Researcher: The target is a flavodoxin-like domain-containing protein from the Parcubacteria group. Its sequence is: MPKILIVYYSRTGITRKVAEALASKINATLEEVKDTFDRSGAKGYLLAGRDATFKNLTMLETSHVKPEEFDLVIVGTPVWSWTMSVAIRTYLTEQKNKLKKVAFFCTMGSNGDKRTFIEMTGIVNQLPIATMALKTKQVFTDNFENEIQQFVNELNILE

The starting design is a 64-residue minibinder: NFPIYGYYKDLAEFTGLSSPRAKELLEKIKNAKTKEELDKAMDEFTELGEAYAKENGISVTLND

What does the site look like?

Modeller: Every structure and outcome here is a model's prediction, not an experimental finding. Binder helices 1 and 3 lie against a helical stretch of the target that includes L46, R50 and F54. The binder's tail reaches toward the target loop running from S10 to G13.

Researcher: The first round makes Y to H at position 7 and T to R at position 46. Should I expect that to boost binding?

Modeller: No, expect a steep decline. Binder Y7, in helix 1, hydrogen-bonds to the backbone of target L46, while binder T46, in helix 3, rests on target L46 and L47. A long, charged arginine may suit those leucines poorly, but the variant has no reliable placement to confirm it.

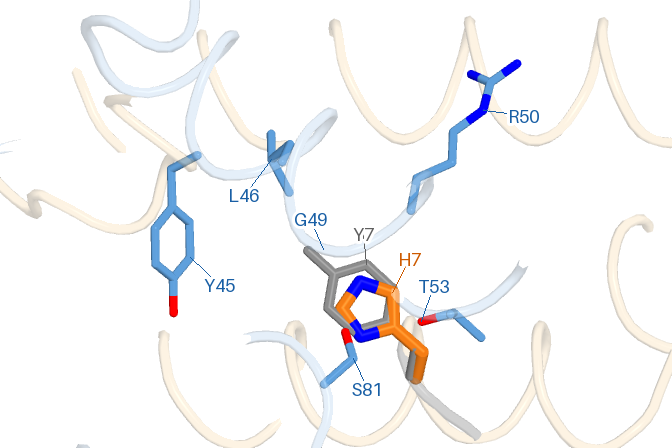
Y to H at position 7, overlaid on the earlier pose near target L46, G49 and R50, with the old side chain gray, the new one orange and target residues blue. Each close-up shows one of several predicted models, with close polar atoms joined by dashes; the text counts only contacts that most of the models share.

Researcher: Can a variant with F to E at position 2 and Y to H at position 7 out-bind the current lead?

Modeller: No, it is predicted to fall far short. The binder sits differently, with its H7 against target F140 instead of L46, G49 and R50. Position 2 makes no lasting contact either way, and neither mutation can be blamed alone.

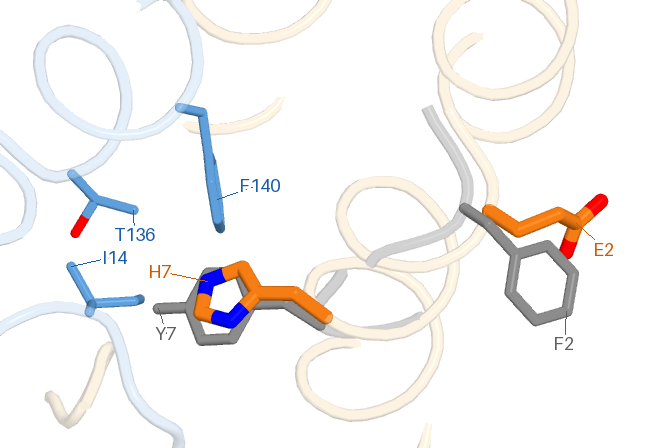
F to E at position 2 and Y to H at position 7, overlaid in the new pose, with target I14, T136 and F140.

Researcher: Which direction does binding move with L to M at position 11 and D to Y at position 64?

Modeller: Downward, in the prediction. Binder M11 reaches beyond target L46 to A42 and Y45. However, binder D64 hydrogen-bonds to target S10, T12, T15 and the surrounding backbone, whereas Y64 only bonds through its backbone to T12. The ring is probably too bulky there.

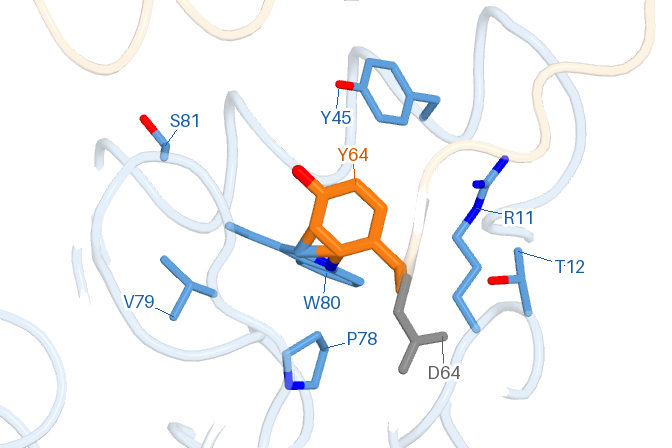
D to Y at position 64, with target R11, T12, P78 and W80.

Researcher: Should I expect a boost from Y to A at position 8 and E to K at position 50?

Modeller: No, expect a large decline. Binder E50 lies against target K43, and K50 loses that contact, plausibly through charge repulsion. Position 8 only grazes the target before and after, yet the pose shifts and binder I4 leaves target R50, T53 and F54.

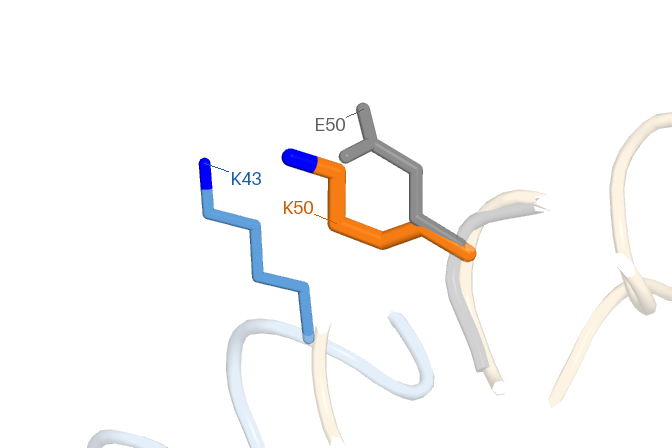
E to K at position 50, overlaid in the new pose, with target K43.

Researcher: Can Y to Q at position 8 with N to D at position 63 beat the current lead?

Modeller: No, predicted binding is far weaker, with no dependable pose. Binder Y8 only brushes target R50, and binder N63 holds target R11 through its backbone, so the old contacts don't explain the loss.

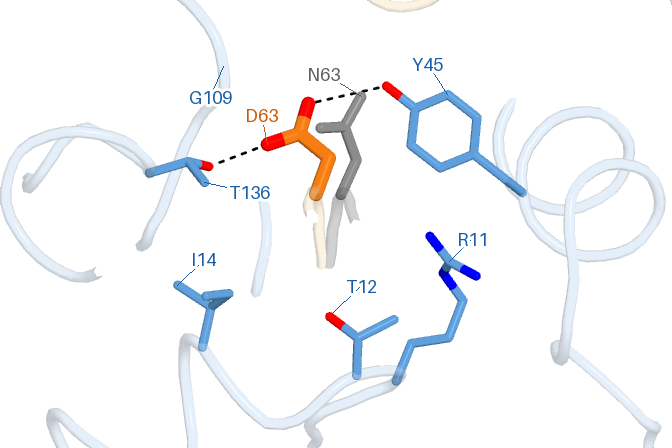
N to D at position 63, with target R11, T12 and T136.

Researcher: Which way does binding go with Y to F at position 7 and L to I at position 62?

Modeller: Sharply downward, as modelled. Lacking the hydroxyl, binder F7 touches target Y45, G49 and S81 but loses the hydrogen bond to the L46 backbone. Binder I62 keeps the backbone bond to target T12 and adds contact with F140. The lost polar group may matter, though it isn't tested alone.

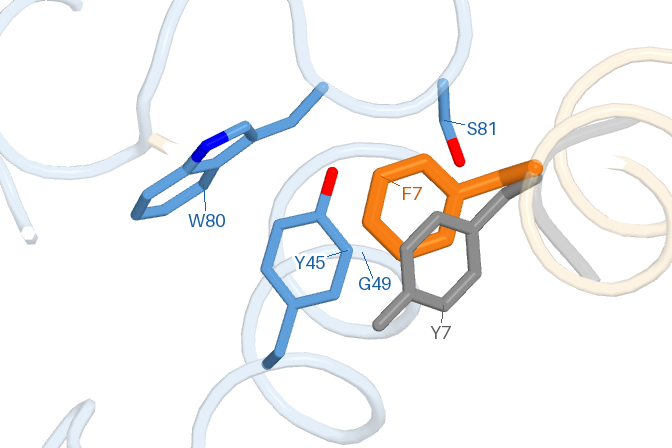
Y to F at position 7, overlaid in the new pose, with target Y45, G49 and S81.

Researcher: Should L to E at position 62 and D to R at position 64 boost binding?

Modeller: No, expect a severe drop. Binder E62 loses the bond to target T12, and binder R64 abandons aspartate's hydrogen bonds to lie on target Y45. Arginine's length and positive charge probably fit the loop badly.

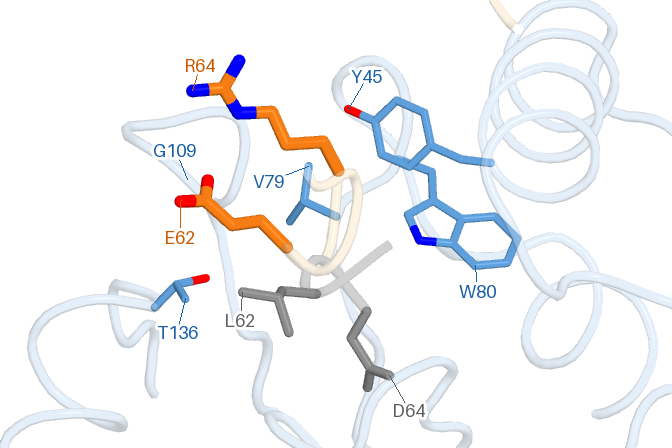
L to E at position 62 and D to R at position 64, overlaid in the new pose, with target Y45, W80 and T136.

Researcher: Can I to V at position 4 plus Y to F at position 7 out-bind the current lead?

Modeller: No, it is computed to fall far short, and its placement is uncertain. Binder I4 nestles against target R50, T53 and F54. Shortening it while removing the hydroxyl at position 7 may loosen helix 1.

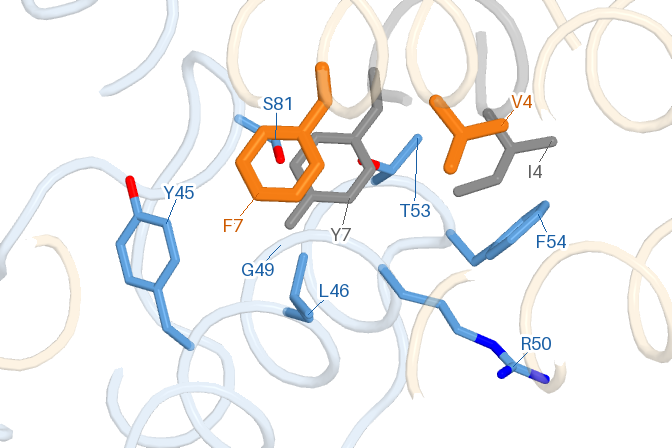
I to V at position 4 and Y to F at position 7, with target L46, R50, T53 and F54.

Researcher: Where does binding move with M to E at position 42 and N to F at position 63?

Modeller: Far downward, by prediction, with no trustworthy pose. Binder M42, in helix 3, lies across target R50 and F54. Glutamate might pair with the arginine but would likely cover the aromatic ring poorly. The new bulk in the tail could also contribute.

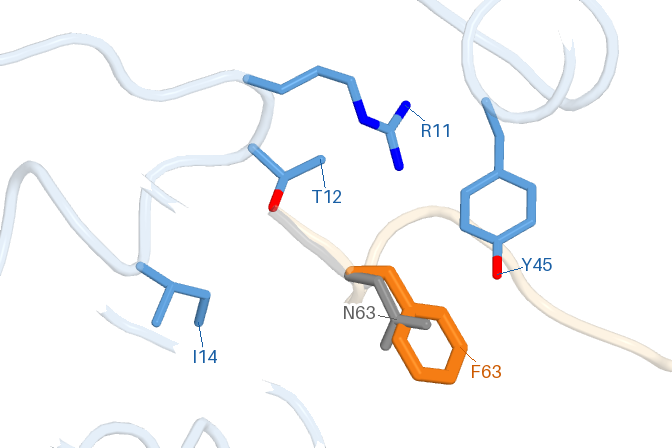
N to F at position 63, with target R11, T12 and Y45.

Researcher: Should I expect a gain from L to I at position 38 and D to L at position 64?

Modeller: No, expect a large loss. Binder L38 only skims target F54, so suspicion falls on binder L64, whose greasy side chain cannot hydrogen-bond to the target loop. Without a reliable pose, that remains an inference.

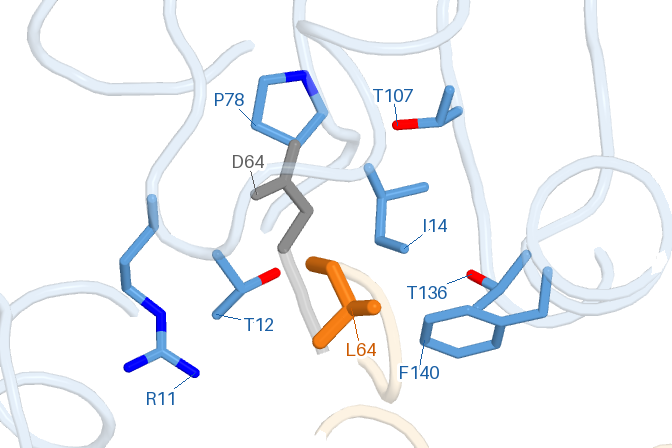
D to L at position 64, with target T12, I14 and P78.

Researcher: Can I to V at position 4 with E to R at position 50 overtake the current lead?

Modeller: No, it trails badly in the prediction and finds no convincing pose. Valine offers less surface to target F54 and its neighbours, and arginine puts positive charge near target K43. Either could hurt.

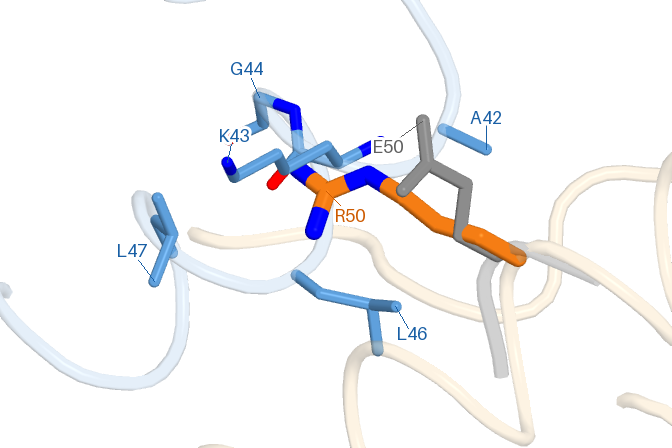
E to R at position 50, overlaid on the earlier pose, with target A42, K43 and L46.

Researcher: Which direction does binding take with Y to K at position 8 and D to E at position 43?

Modeller: Steeply downward, as computed, leaving the pose unresolved. Binder D43 forms a salt bridge with target R50. The longer glutamate may disturb it, or binder K8 may repel that same arginine.

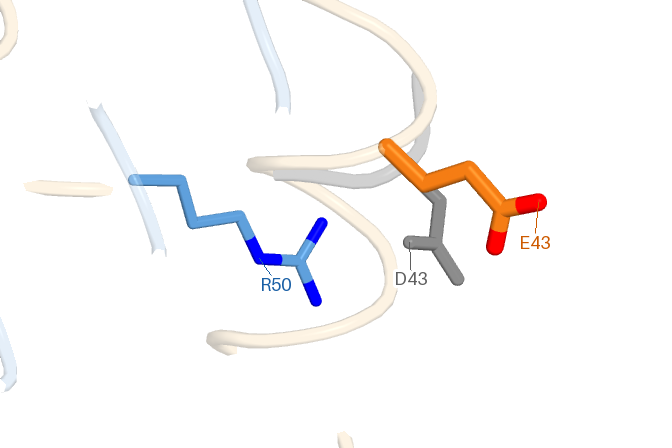
D to E at position 43, overlaid on the earlier pose, with target R50.

Researcher: Should I expect L to F at position 11 and A to T at position 53 to boost binding?

Modeller: Yes, a boost is likely, and this becomes the current lead. Where binder L11 meets only target L46, F11 spans A42, Y45 and L46. Binder T53 settles on target A42, which alanine hardly reaches. Binder Y7 gains hydrogen bonds to the backbone of target Y45 and G49, though some contacts elsewhere go. Together, the larger side chains seem to cover this hydrophobic patch better.

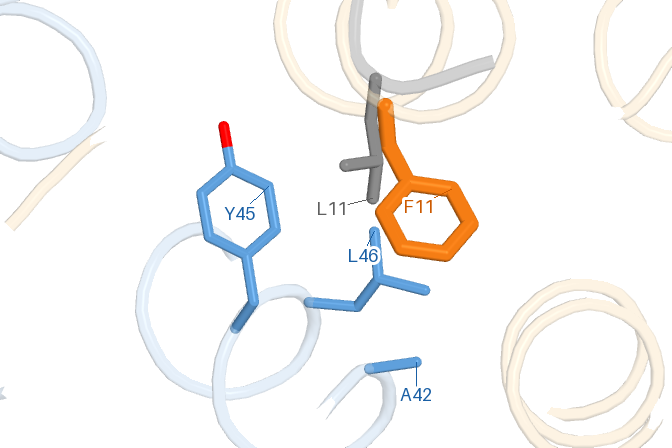
L to F at position 11, overlaid in the new pose, with target A42, Y45 and L46.

Researcher: Can adding V to W at position 60 and D to H at position 64 improve on that lead?

Modeller: No, its modelled binding falls short. Binder W60 touches target G41, A42 and Y45, just as valine does. Binder H64 bonds to target T107 and T136 but gives up S10 and T15, perhaps because the ring cannot sit where aspartate does.

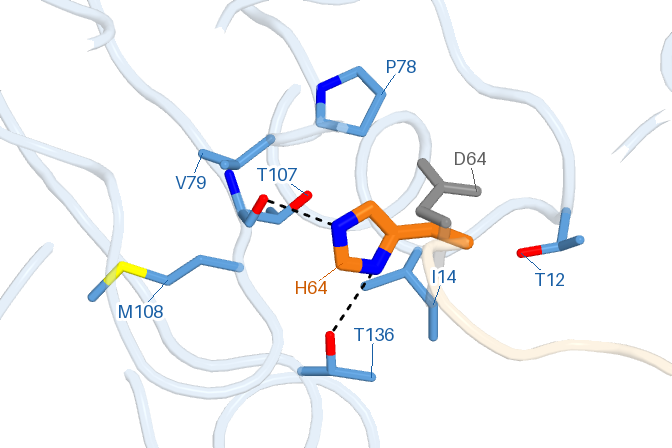
D to H at position 64, with target T12, P78, T107 and T136.

Researcher: Which way does binding move with Y to H at position 7 and D to G at position 64?

Modeller: Nowhere; the prediction stays flat, and the current lead stands. Binder H7 hydrogen-bonds to the backbone of target Y45 and L46, while binder G64 uses its own backbone to hold target S10, T12 and T15. In this background, neither original side chain appears indispensable.

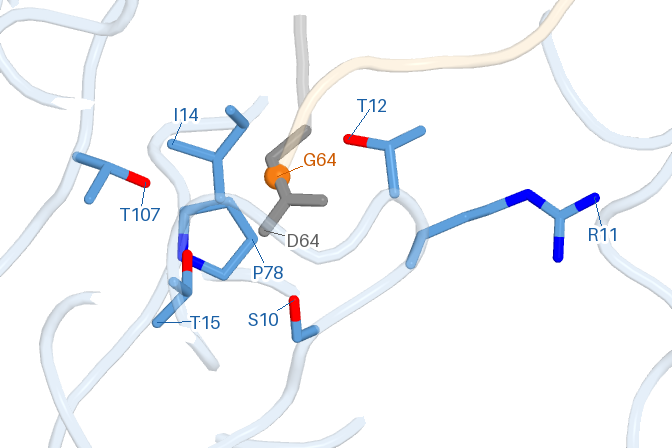
D to G at position 64, with target S10, T12 and T15.

Researcher: Should K to N at position 35 and D to N at position 64 strengthen binding?

Modeller: No, expect about the same, so neither is kept. Binder N35 loses lysine's contact with target F54. Binder N64 bonds through its backbone to the target loop and also reaches target T107 and T136, suggesting that a compact neutral residue can serve here.

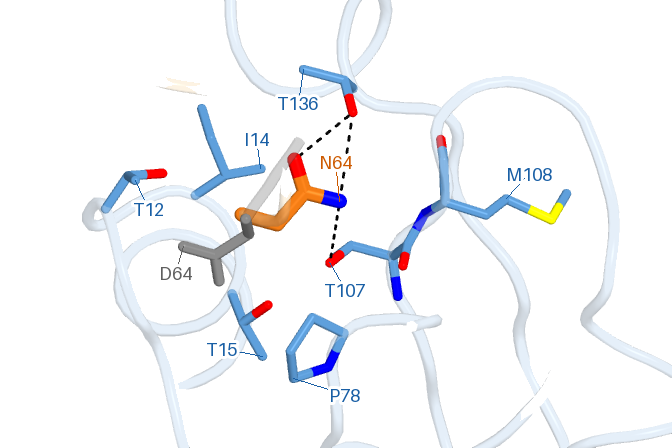
D to N at position 64, with target T12, T15, T107 and T136.

Researcher: Can D to E at position 43 with L to P at position 62 out-bind the current lead?

Modeller: Yes, it is predicted to, and both mutations carry forward. Binder E43 loses the salt bridge to target R50, and binder P62 rests on target Y45 as leucine does. Elsewhere, binder F2 and P3 gain contact with target W82, and P3 with S81 too. Proline may stiffen the tail helpfully, but the local contacts don't explain the gain.

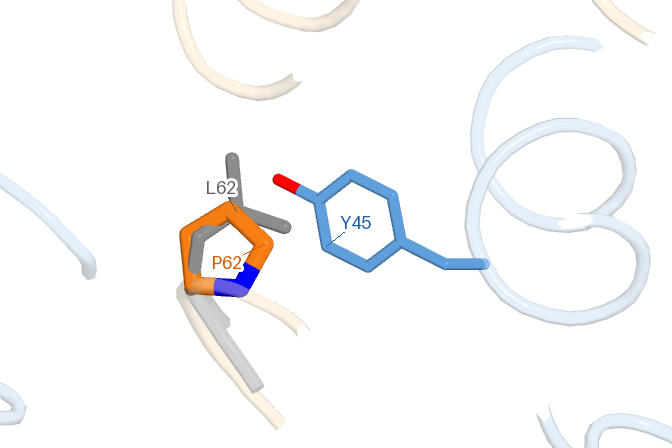
L to P at position 62, with target Y45.

Researcher: Where does binding go with F to I at position 11 and L to S at position 38?

Modeller: Far downward in the model, with no credible placement. In the current lead, binder F11 covers target A42, Y45 and L46, and binder L38 leans on target F54. Shrinking both probably strips hydrophobic packing from both helices.

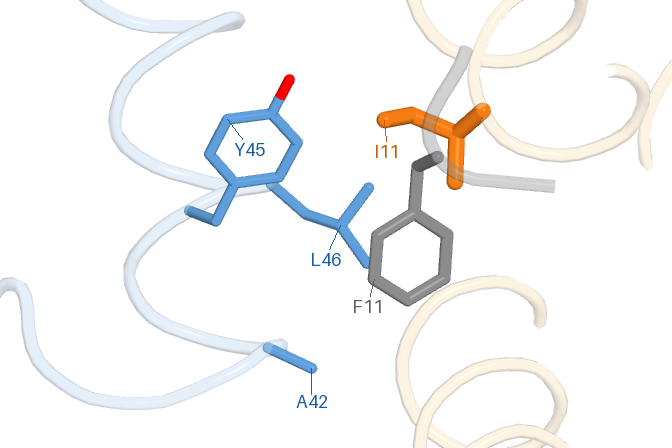
F to I at position 11, with target A42, Y45 and L46.

Researcher: Should I expect a boost from F to Q at position 45 and E to R at position 50?

Modeller: No, expect a large decline. Binder F45 presses on target L46, which glutamine scarcely reaches. Binder R50 still touches target K43, but pairs like charges. Both changes may contribute, and binder F2 also loses target W82.

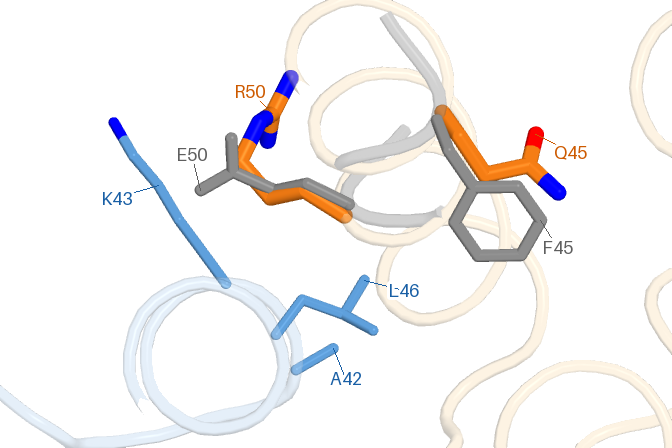
F to Q at position 45 and E to R at position 50, with target A42, K43 and L46.

Researcher: Which design comes out best overall?

Modeller: The one carrying L to F at position 11, D to E at position 43, A to T at position 53 and L to P at position 62. It is predicted to bind far better than the start, with a confidently modelled interface: NFPIYGYYKDFAEFTGLSSPRAKELLEKIKNAKTKEELDKAMEEFTELGEAYTKENGISVTPND

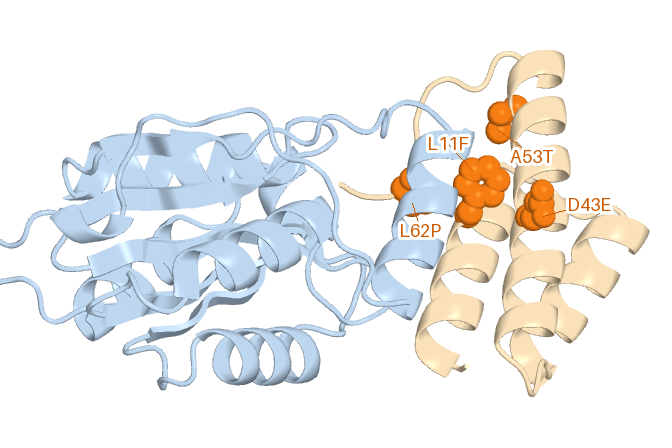
The whole final complex, with the target pale blue, the binder pale orange and side chains that differ from the start as orange spheres.

Researcher: What does this target want from a binder?

Modeller: The predictions favor broad hydrophobic cover of the target helix: binder F11 and T53 around target A42, binder F11, F45 and T46 on target L46, and binder L38 and M42 on target F54. They also favor isoleucine at position 4, tyrosine at 8, and a ring that can hydrogen-bond at 7.

In the tail, they favor proline at 62 against target Y45, alongside glutamate at 43 in helix 3. Position 64 suits a compact residue that lets the chain hydrogen-bond to the target loop, such as aspartate, asparagine or glycine.

They argue against bulky or greasy residues at 64, positive charge at 50 beside target K43, and smaller or more polar replacements for the hydrophobic contacts. Since every round pairs its mutations, each single-position preference remains an inference.